The target is a putative (di)nucleoside polyphosphate hydrolase from Actinomycetota, with this sequence: MPNPHFRAGVVAVVRRSDGDVLAFERADVPGAWQLPQGGIEDDESPEQAAWRELEEETGLGRDDVRLVGSHDGWTVYQWPDGVRKKKGRLGQAQRWFFFEPLHDTVRPRPDGKEFCDWTWMSTEQLIADVADFRKRSYEEVLGG

The starting design is a minibinder of 67 residues: MKKNSLTIKDLIQIYEAYFEAYNSKDAQFFMEPLFEELYKSKLISKDQKNEAKELIKEEHEKLLKEQ

Backbone model:
Amino acid sequence: MPNPHFRAGVVAVVRRSDGDVLAFERADVPGAWQLPQGGIEDDESPEQAAWRELEEETGLGRDDVRLVGSHDGWTVYQWPDGVRKKKGRLGQAQRWFFFEPLHDTVRPRPDGKEFCDWTWMSTEQLIADVADFRKRSYEEVLGG
Amino acid sequence: MKKNSLTIKDLIQIYEAYFEAYNSKDAQFFMEPLFEELYKSKLISKDQKNEAKELIKEEHEKLLKEQ
Repeated sequence: MPNPHFRAGVVAVVRRSDGDVLAFERADVPGAWQLPQGGIEDDESPEQAAWRELEEETGLGRDDVRLVGSHDGWTVYQWPDGVRKKKGRLGQAQRWFFFEPLHDTVRPRPDGKEFCDWTWMSTEQLIADVADFRKRSYEEVLGG
Repeated sequence: MKKNSLTIKDLIQIYEAYFEAYNSKDAQFFMEPLFEELYKSKLISKDQKNEAKELIKEEHEKLLKEQ
């Protein structure tokens, strides 16, 4: 029987001055959108994890964006039952980090494995387009 | 001393976020394996893990009785 527990992770929010955020379409579920995210690794701070996940999933690094803040606190969600059994985990607890583009020409390079496309998206649209089990977390951090 | 290590506050915040979202009497049991994993990953100390578990147990029992 899998050991149901939560993964500790991070979410990277790249926000443009007009309020739009850099959103990515899932390669495994067409039409589902989300922000870059991943687990915190051994001996790694949440901030370090956010930079690493951003670079690994989108190709953006310190030459492209700057870290400007973080959400105060953690968000938590559970995966649906079918996903829980496959992952061997119950859900995720996540810290959220905010980044700003250093220049207007910032373009990500999705890794093709996690994400297959990208766009700048309003936070309202992104909240509507994420998987249902993510909506509460996204609304808490990005909602007005 | 490590910069950006997780704190007792972080662990309590995770529990509170879970309880707020799901209001489950099993919440404390779901958090304990996460805290153990964080300890093994060197993100918290053994003392932090043990203290958080005790604080969460007390808080969880209090919240259940208030329902």

The site runs across the target's strands, where Phe6, Ala8, Val76, Tyr77, Gln78 and Ala93 lie, with Trp74 in an adjoining loop. Around them are an acidic loop from Glu41 to Glu44 and a helix carrying Arg136. The binder covers this surface with two helices and their neighbouring loops. Every structure and outcome we discuss comes from a computer model, and none has been tested experimentally. Each round swaps binder residues in the reference, meaning the best design so far.

We begin with A21L, in the first helix, where the binder's Ala21 rests against the target's Arg136. The modelled interaction gets weaker. Leucine touches the same arginine and finds no new partner, so its greasy bulk seems to earn nothing beside a charged group. We keep the starting design.

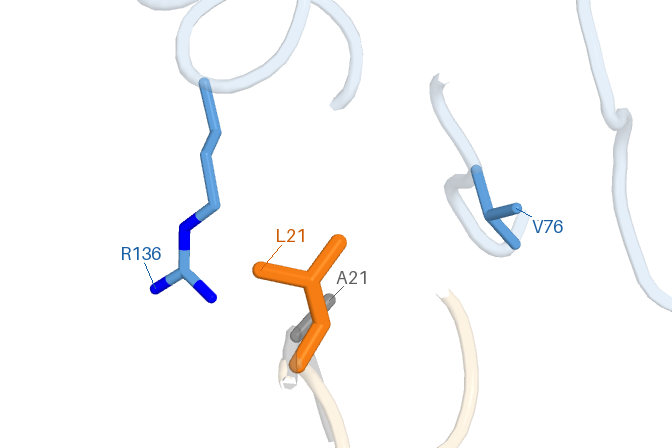
A21L near the target's Val76 and Arg136, with the old side chain gray, the new one orange and target residues blue. The close-ups each come from a single predicted structure, whose polar contacts are dashed; the discussion ignores those that don't recur across predictions.

Round two is Y18W. In the same helix, Tyr18 lies against the target's Phe6, Val76 and Gln78, and hydrogen-bonds to that glutamine. Predicted affinity is higher, making this the reference. Tryptophan gives up the hydrogen bond but also reaches the target's Tyr77, while the binder's Phe30 and Met31 leave the target's Phe6. Nonpolar contact may matter more here than the hydroxyl does.

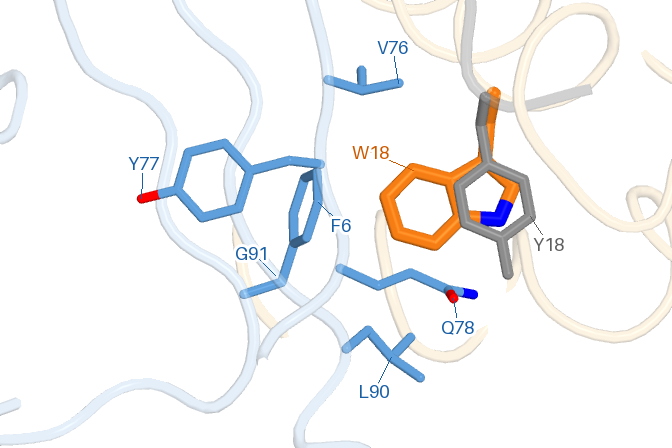
Y18W with the target's Phe6, Val76, Tyr77 and Gln78.

Next come K2E, K3V, E37A and K40R together. The binder's Lys2 touches the target's Asp43, and its Glu37 touches the target's His5 and Phe6; the other two lysines have no lasting partner. The predicted effect is strongly negative, and the model cannot place the binder reliably. Putting glutamate beside an acidic loop might contribute, but we cannot separate the swaps. All are dropped.

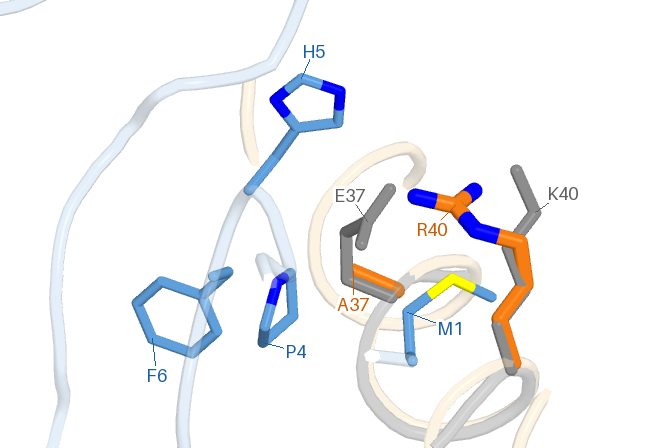
E37A and K40R laid onto the reference pose, near the target's Pro4, His5 and Phe6.

Round four combines D10Q, I14F, E20L and E37T. On the binder, Asp10 hydrogen-bonds to the target's Trp74, Ile14 nestles against Trp74 and Ala93, Glu20 grazes Arg136, and Glu37 meets His5 and Phe6. Predicted affinity is much lower, with no dependable arrangement of the complex. A phenyl ring could crowd the space isoleucine fills, though any of these swaps may be responsible. The reference stands.

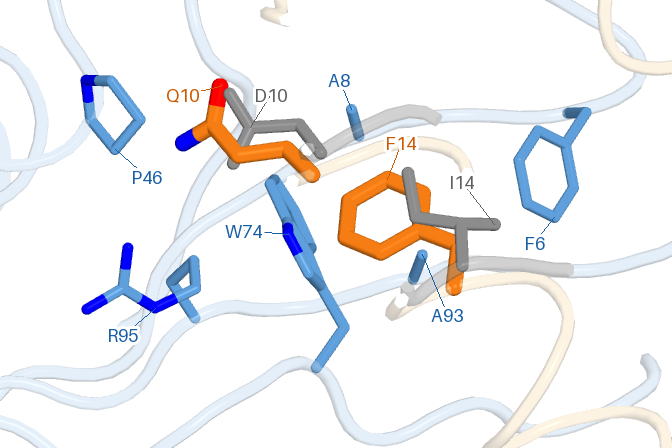
I14F and D10Q laid onto the reference pose, near the target's Trp74, Ala93 and Arg95.

Now take L6F, L34M, K42S and L43F. The binder's Leu6 contacts the target's Trp74, Leu34 contacts Phe6 and Leu90, Lys42 contacts Asp42, and Leu43 contacts Ile40 and Glu41. The modelled interaction weakens, so we discard the set. The binder shifts: its new Phe6 reaches the target's Ala8, Trp74 and Ala93, while its Met34 keeps only the target's Phe6. Binder positions 42 and 43 lose steady contact, and Ser5 loses its hydrogen bonds to the acidic loop's backbone. Letting go of that loop plausibly outweighs the gains.

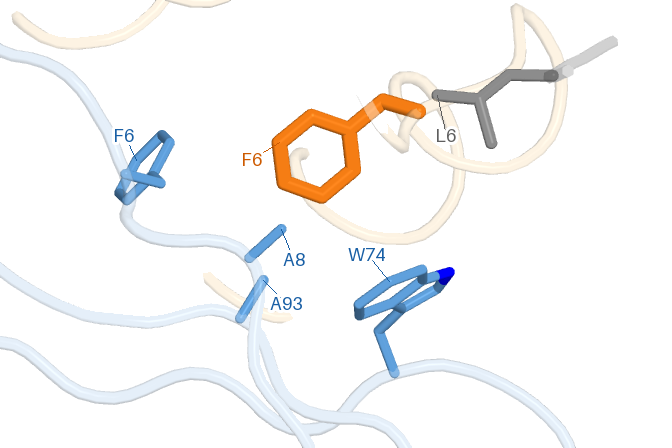
L6F with the target's Ala8, Trp74 and Ala93, the old binder laid onto the new pose.

Round six brings W18M, E20R, Y22F and S41G. The binder's Trp18 covers the target's Phe6 and Val76 through Gln78, and its Tyr22 lies along the latter stretch, hydrogen-bonding to Gln78's backbone. Its Glu20 and Ser41 only brush the target's Arg136 and Asp42, respectively. The predicted effect is positive, and all four swaps enter the reference.

The pose moves. Met18 keeps the target's Phe6 and Val76, Phe22 meets both of those and Gln78, and Arg20 still just skims Arg136. Gly41 makes a backbone hydrogen bond with the target's Asp43, and the binder's Lys9 and Asp10 gain salt bridges to the target's Asp72 and Arg95. Perhaps flexible methionine lets the helix settle differently, but the credit belongs to the group.

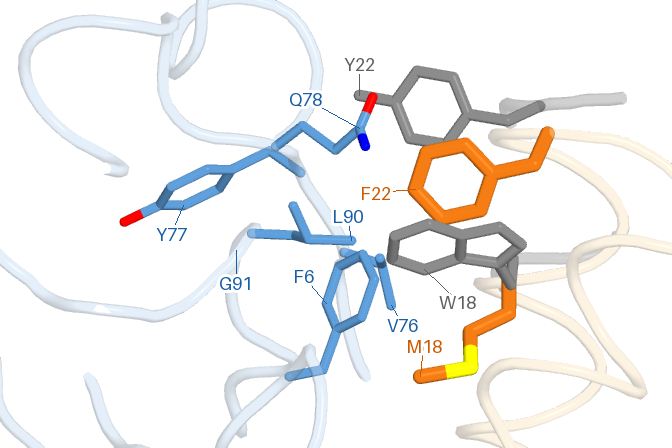
W18M and Y22F with the target's Phe6, Val76, Tyr77 and Gln78.

We move to L6I, A17R, F22K and L43T. The binder's Leu6 touches the target's Pro46 and Trp74, Ala17 touches Val76, Phe22 touches Phe6, Val76 and Gln78, and Leu43 touches Ile40 and Glu44. Predicted affinity falls sharply, and the binder's placement becomes uncertain. Two long, charged side chains facing a largely nonpolar patch are a likely difficulty, although neither is tested alone. Nothing carries forward.

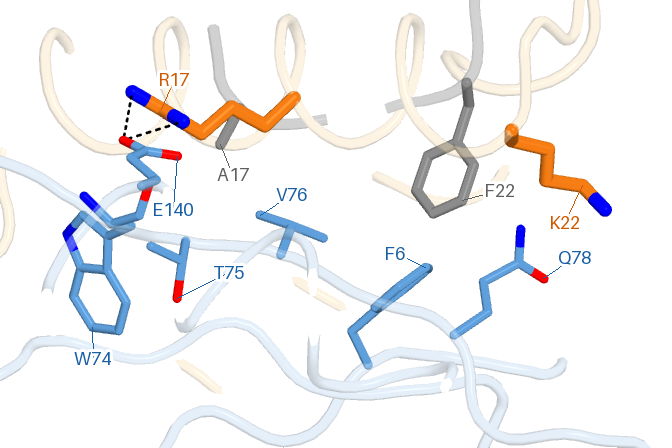
A17R and F22K near the target's Phe6, Trp74, Val76 and Gln78.

Round eight is N4D, in the binder's opening loop, where Asn4 has only glancing contact with the target's Ser45 and Pro46. The modelled interaction is essentially unchanged. Aspartate lies against the target's Glu47, and the added contact may be offset by repulsion between like charges. Asparagine stays.

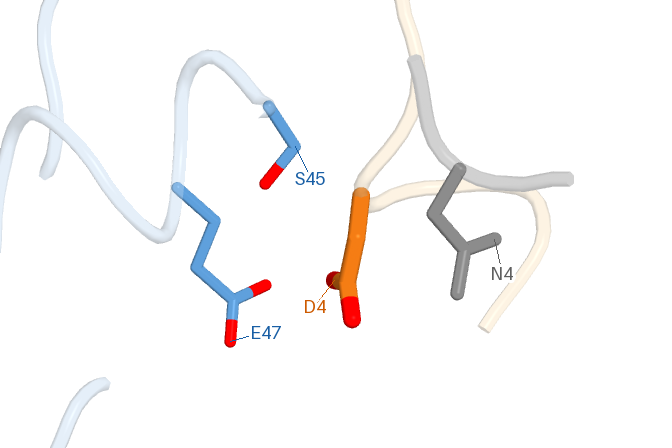
N4D beside the target's Ser45 and Glu47.

Then we have A21P. The binder's Ala21 now lightly touches the target's Val76 and Arg136. Here the predicted effect is large and negative. Proline still grazes Arg136, but the binder's neighbouring Phe22 loses the target's Val76. Proline has no backbone NH to donate within a helix, so it probably distorts this stretch. We keep alanine.

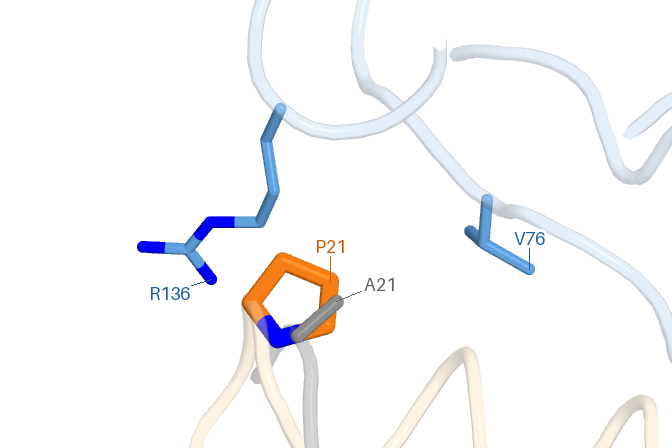
A21P beside the target's Val76 and Arg136.

Round ten joins D10W, A17D, R20K and E37Y. The binder's Asp10 bonds with the target's Trp74 and Arg95, Ala17 sits on Val76, Arg20 skims Arg136, and Glu37 touches Pro4 and forms a salt bridge with Arg89. The modelled interaction gets far weaker, and no trustworthy pose emerges. The set removes the charges behind both salt bridges and puts an acid against valine, any of which could be costly. The reference holds.

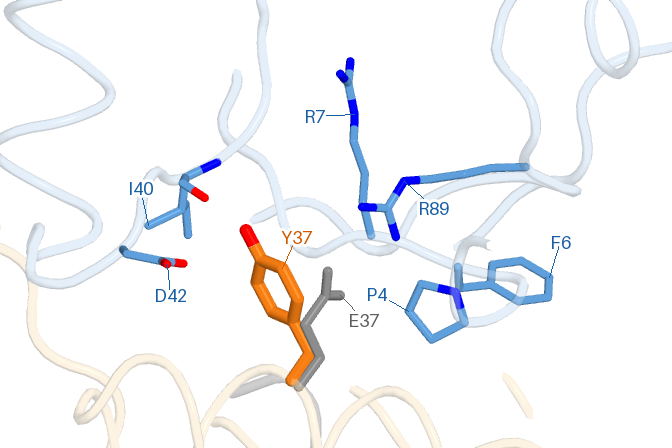
E37Y laid onto the reference pose, near the target's Pro4, Phe6, Arg7 and Arg89.

Next is L34F, in the second helix, where the binder's Leu34 now touches only the target's Arg7. Predicted affinity rises, and this becomes the reference. The ring reaches the target's Phe6, Arg7, Ala8 and Ala93, suggesting that it fills room over the strands that leucine leaves empty. Elsewhere, the binder's Ser5 regains its hydrogen bonds to the backbone of the target's Glu41 and Glu44, and Ala17 meets Trp74, although Lys9 loses its salt bridge to Asp72.

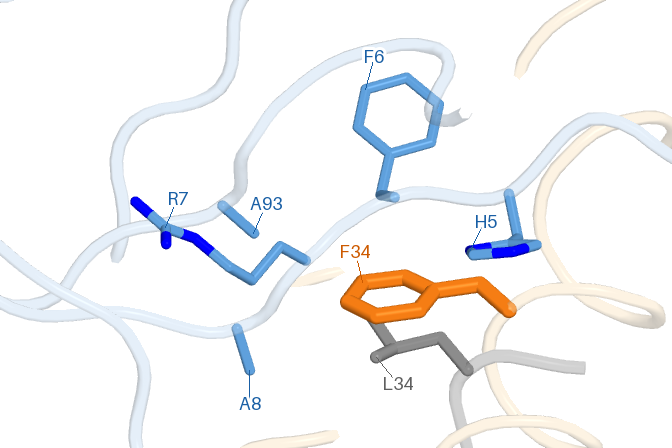
L34F with the target's Phe6, Arg7, Ala8 and Ala93.

Round twelve, I14V, trims a carbon from the binder side chain that sits against the target's Trp74 and Ala93. The predicted effect is negative. Valine keeps both partners, presumably with a looser fit. The binder's Ala17 loses the target's Trp74, and hydrogen bonds to Glu41 and Arg136 disappear; salt bridges gained elsewhere do not seem to compensate. Isoleucine remains.

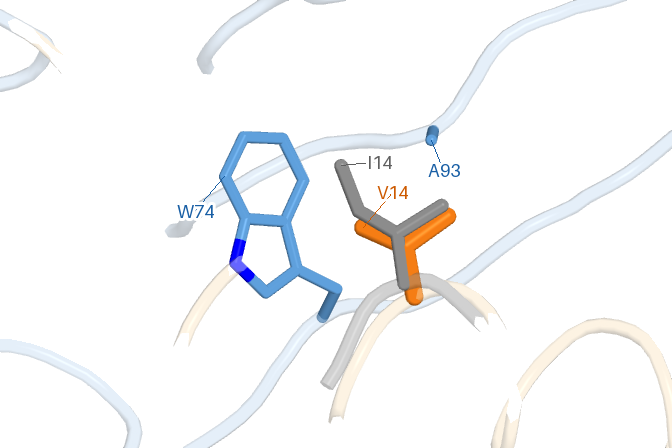
I14V with the target's Trp74 and Ala93.

One position along the helix, we try Q13S. The binder's Gln13 hydrogen-bonds to the target's Asp72 and lies over Gly73 and Trp74. With serine, the modelled interaction is weaker. It bonds to the backbone of Trp74 but appears too short to cover the loop or reach Asp72, and the binder's Ala17 again loses that tryptophan. We retain glutamine.

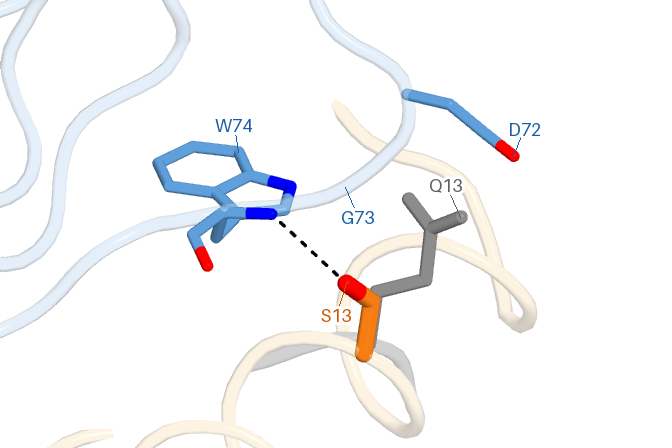
Q13S with the target's Asp72, Gly73 and Trp74.

Round fourteen groups S5T, L6A, R20M and E37L. The binder's Ser5 bonds to the backbone of the target's Glu41 and Glu44, and Leu6 touches Pro46 and Trp74. Its Arg20 has a backbone hydrogen bond with the target's Arg136, and Glu37 leans on His5. Predicted affinity is far lower, with the binder's position left unresolved. Shrinking leucine may loosen the opening loop's hold, but the cause is not isolated. We set these swaps aside.

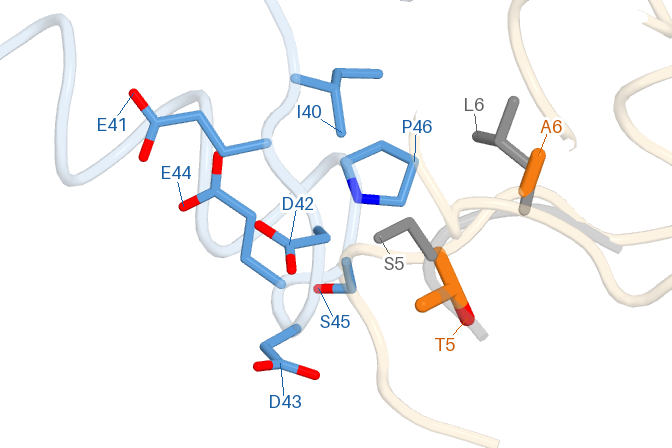
S5T and L6A laid onto the reference pose, near the target's Glu41, Glu44 and Pro46.

Now consider A21N. In this reference, the backbone of the binder's Ala21 hydrogen-bonds to the target's Arg136. Predicted affinity stays about level. Asparagine keeps that bond, adds another to the arginine, and lies against both it and the target's Val76. The extra contacts do not explain the flat result. A modest polar side chain seems tolerated where leucine and proline, in earlier references, are not. Alanine stays in place.

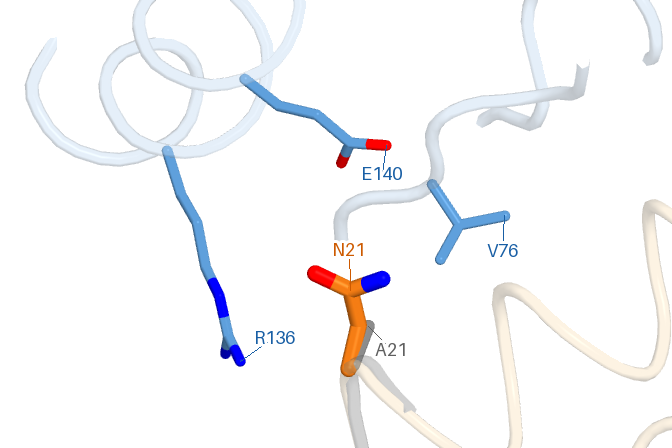
A21N with the target's Val76, Arg136 and Glu140.

Round sixteen applies L6Y, D10Y, E37H and L43Y. The binder's Leu6 meets the target's Pro46 and Trp74, Asp10 bonds with Trp74 and Arg95, Glu37 meets His5, and Leu43 meets Ile40. The predicted effect is heavily negative, and the model settles on no reliable complex. So many new rings may overcrowd the interface, and the salt bridge to Arg95 loses its acid. The reference is unchanged.

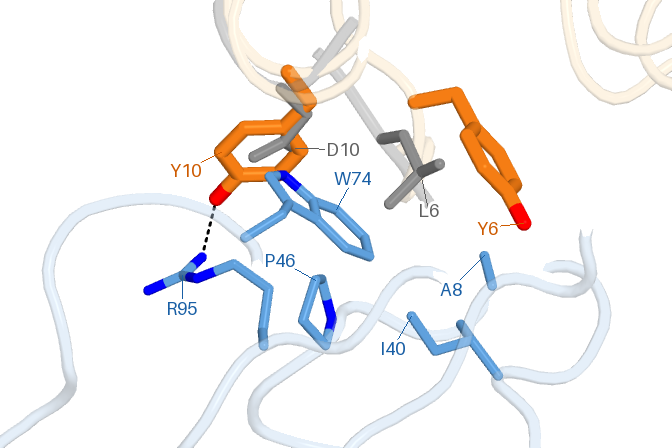
L6Y and D10Y laid onto the reference pose, near the target's Pro46, Trp74 and Arg95.

Round seventeen is F30Y. In the second helix, the binder's Phe30 rests against the target's Phe6, Gln78 and Leu90. The modelled interaction is about as strong as before. Tyrosine keeps Phe6 and Leu90 and hydrogen-bonds to Gln78, a gain that may merely repay the cost of taking its hydroxyl out of water. Phenylalanine is kept.

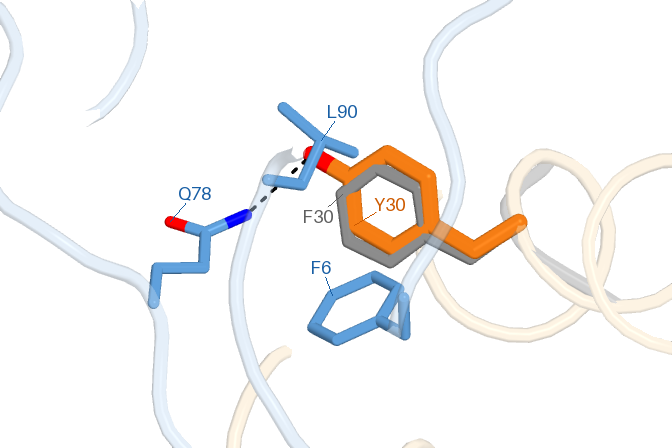
F30Y with the target's Phe6, Gln78 and Leu90.

The best design is therefore the one from round eleven, carrying Y18M, E20R, Y22F, L34F and S41G. Its modelled interface is confident, and its predicted affinity is much higher than at the start.

Here is its sequence: MKKNSLTIKDLIQIYEAMFRAFNSKDAQFFMEPFFEELYKGKLISKDQKNEAKELIKEEHEKLLKEQ

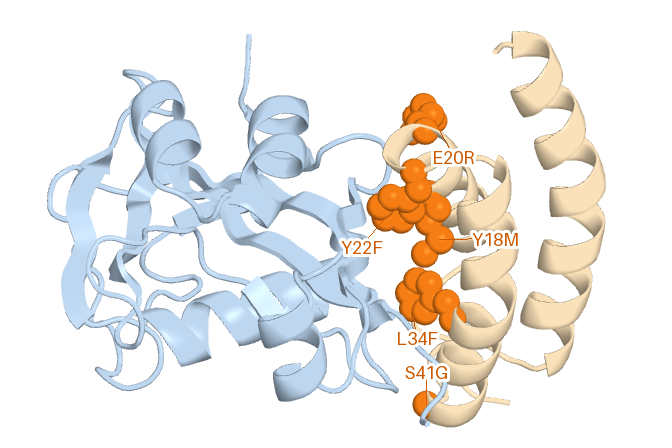
The whole final complex, with the target pale blue, the binder pale orange and the side chains that differ from the start as orange spheres.

So what does this target want? The predictions favor nonpolar coverage of its strands around Phe6 and Val76, supplied by the binder's Met18, Phe22, Phe30 and Phe34. The clearest case is phenylalanine over leucine at position 34. Position 30 accepts either phenylalanine or tyrosine, while Met18 and Phe22 are supported only as part of a group.

Around the target's Trp74, the predictions favor isoleucine over valine at binder position 14, and the reach of glutamine over serine at 13. The binder's Leu6, Asp10, Ala17, Glu37 and Leu43 look worth keeping, though they only ever change alongside other residues. Its Ser5 offers hydrogen bonds to the acidic loop's backbone.

Facing the target's Arg136, binder position 21 does best in the predictions with alanine or asparagine. They argue against leucine or proline there and, more tentatively, against charges facing the target's Val76 or bulky rings at binder positions 6 and 10. An extra hydrogen bond does not by itself raise predicted affinity; a close fit over the strands and Trp74 appears to count for more.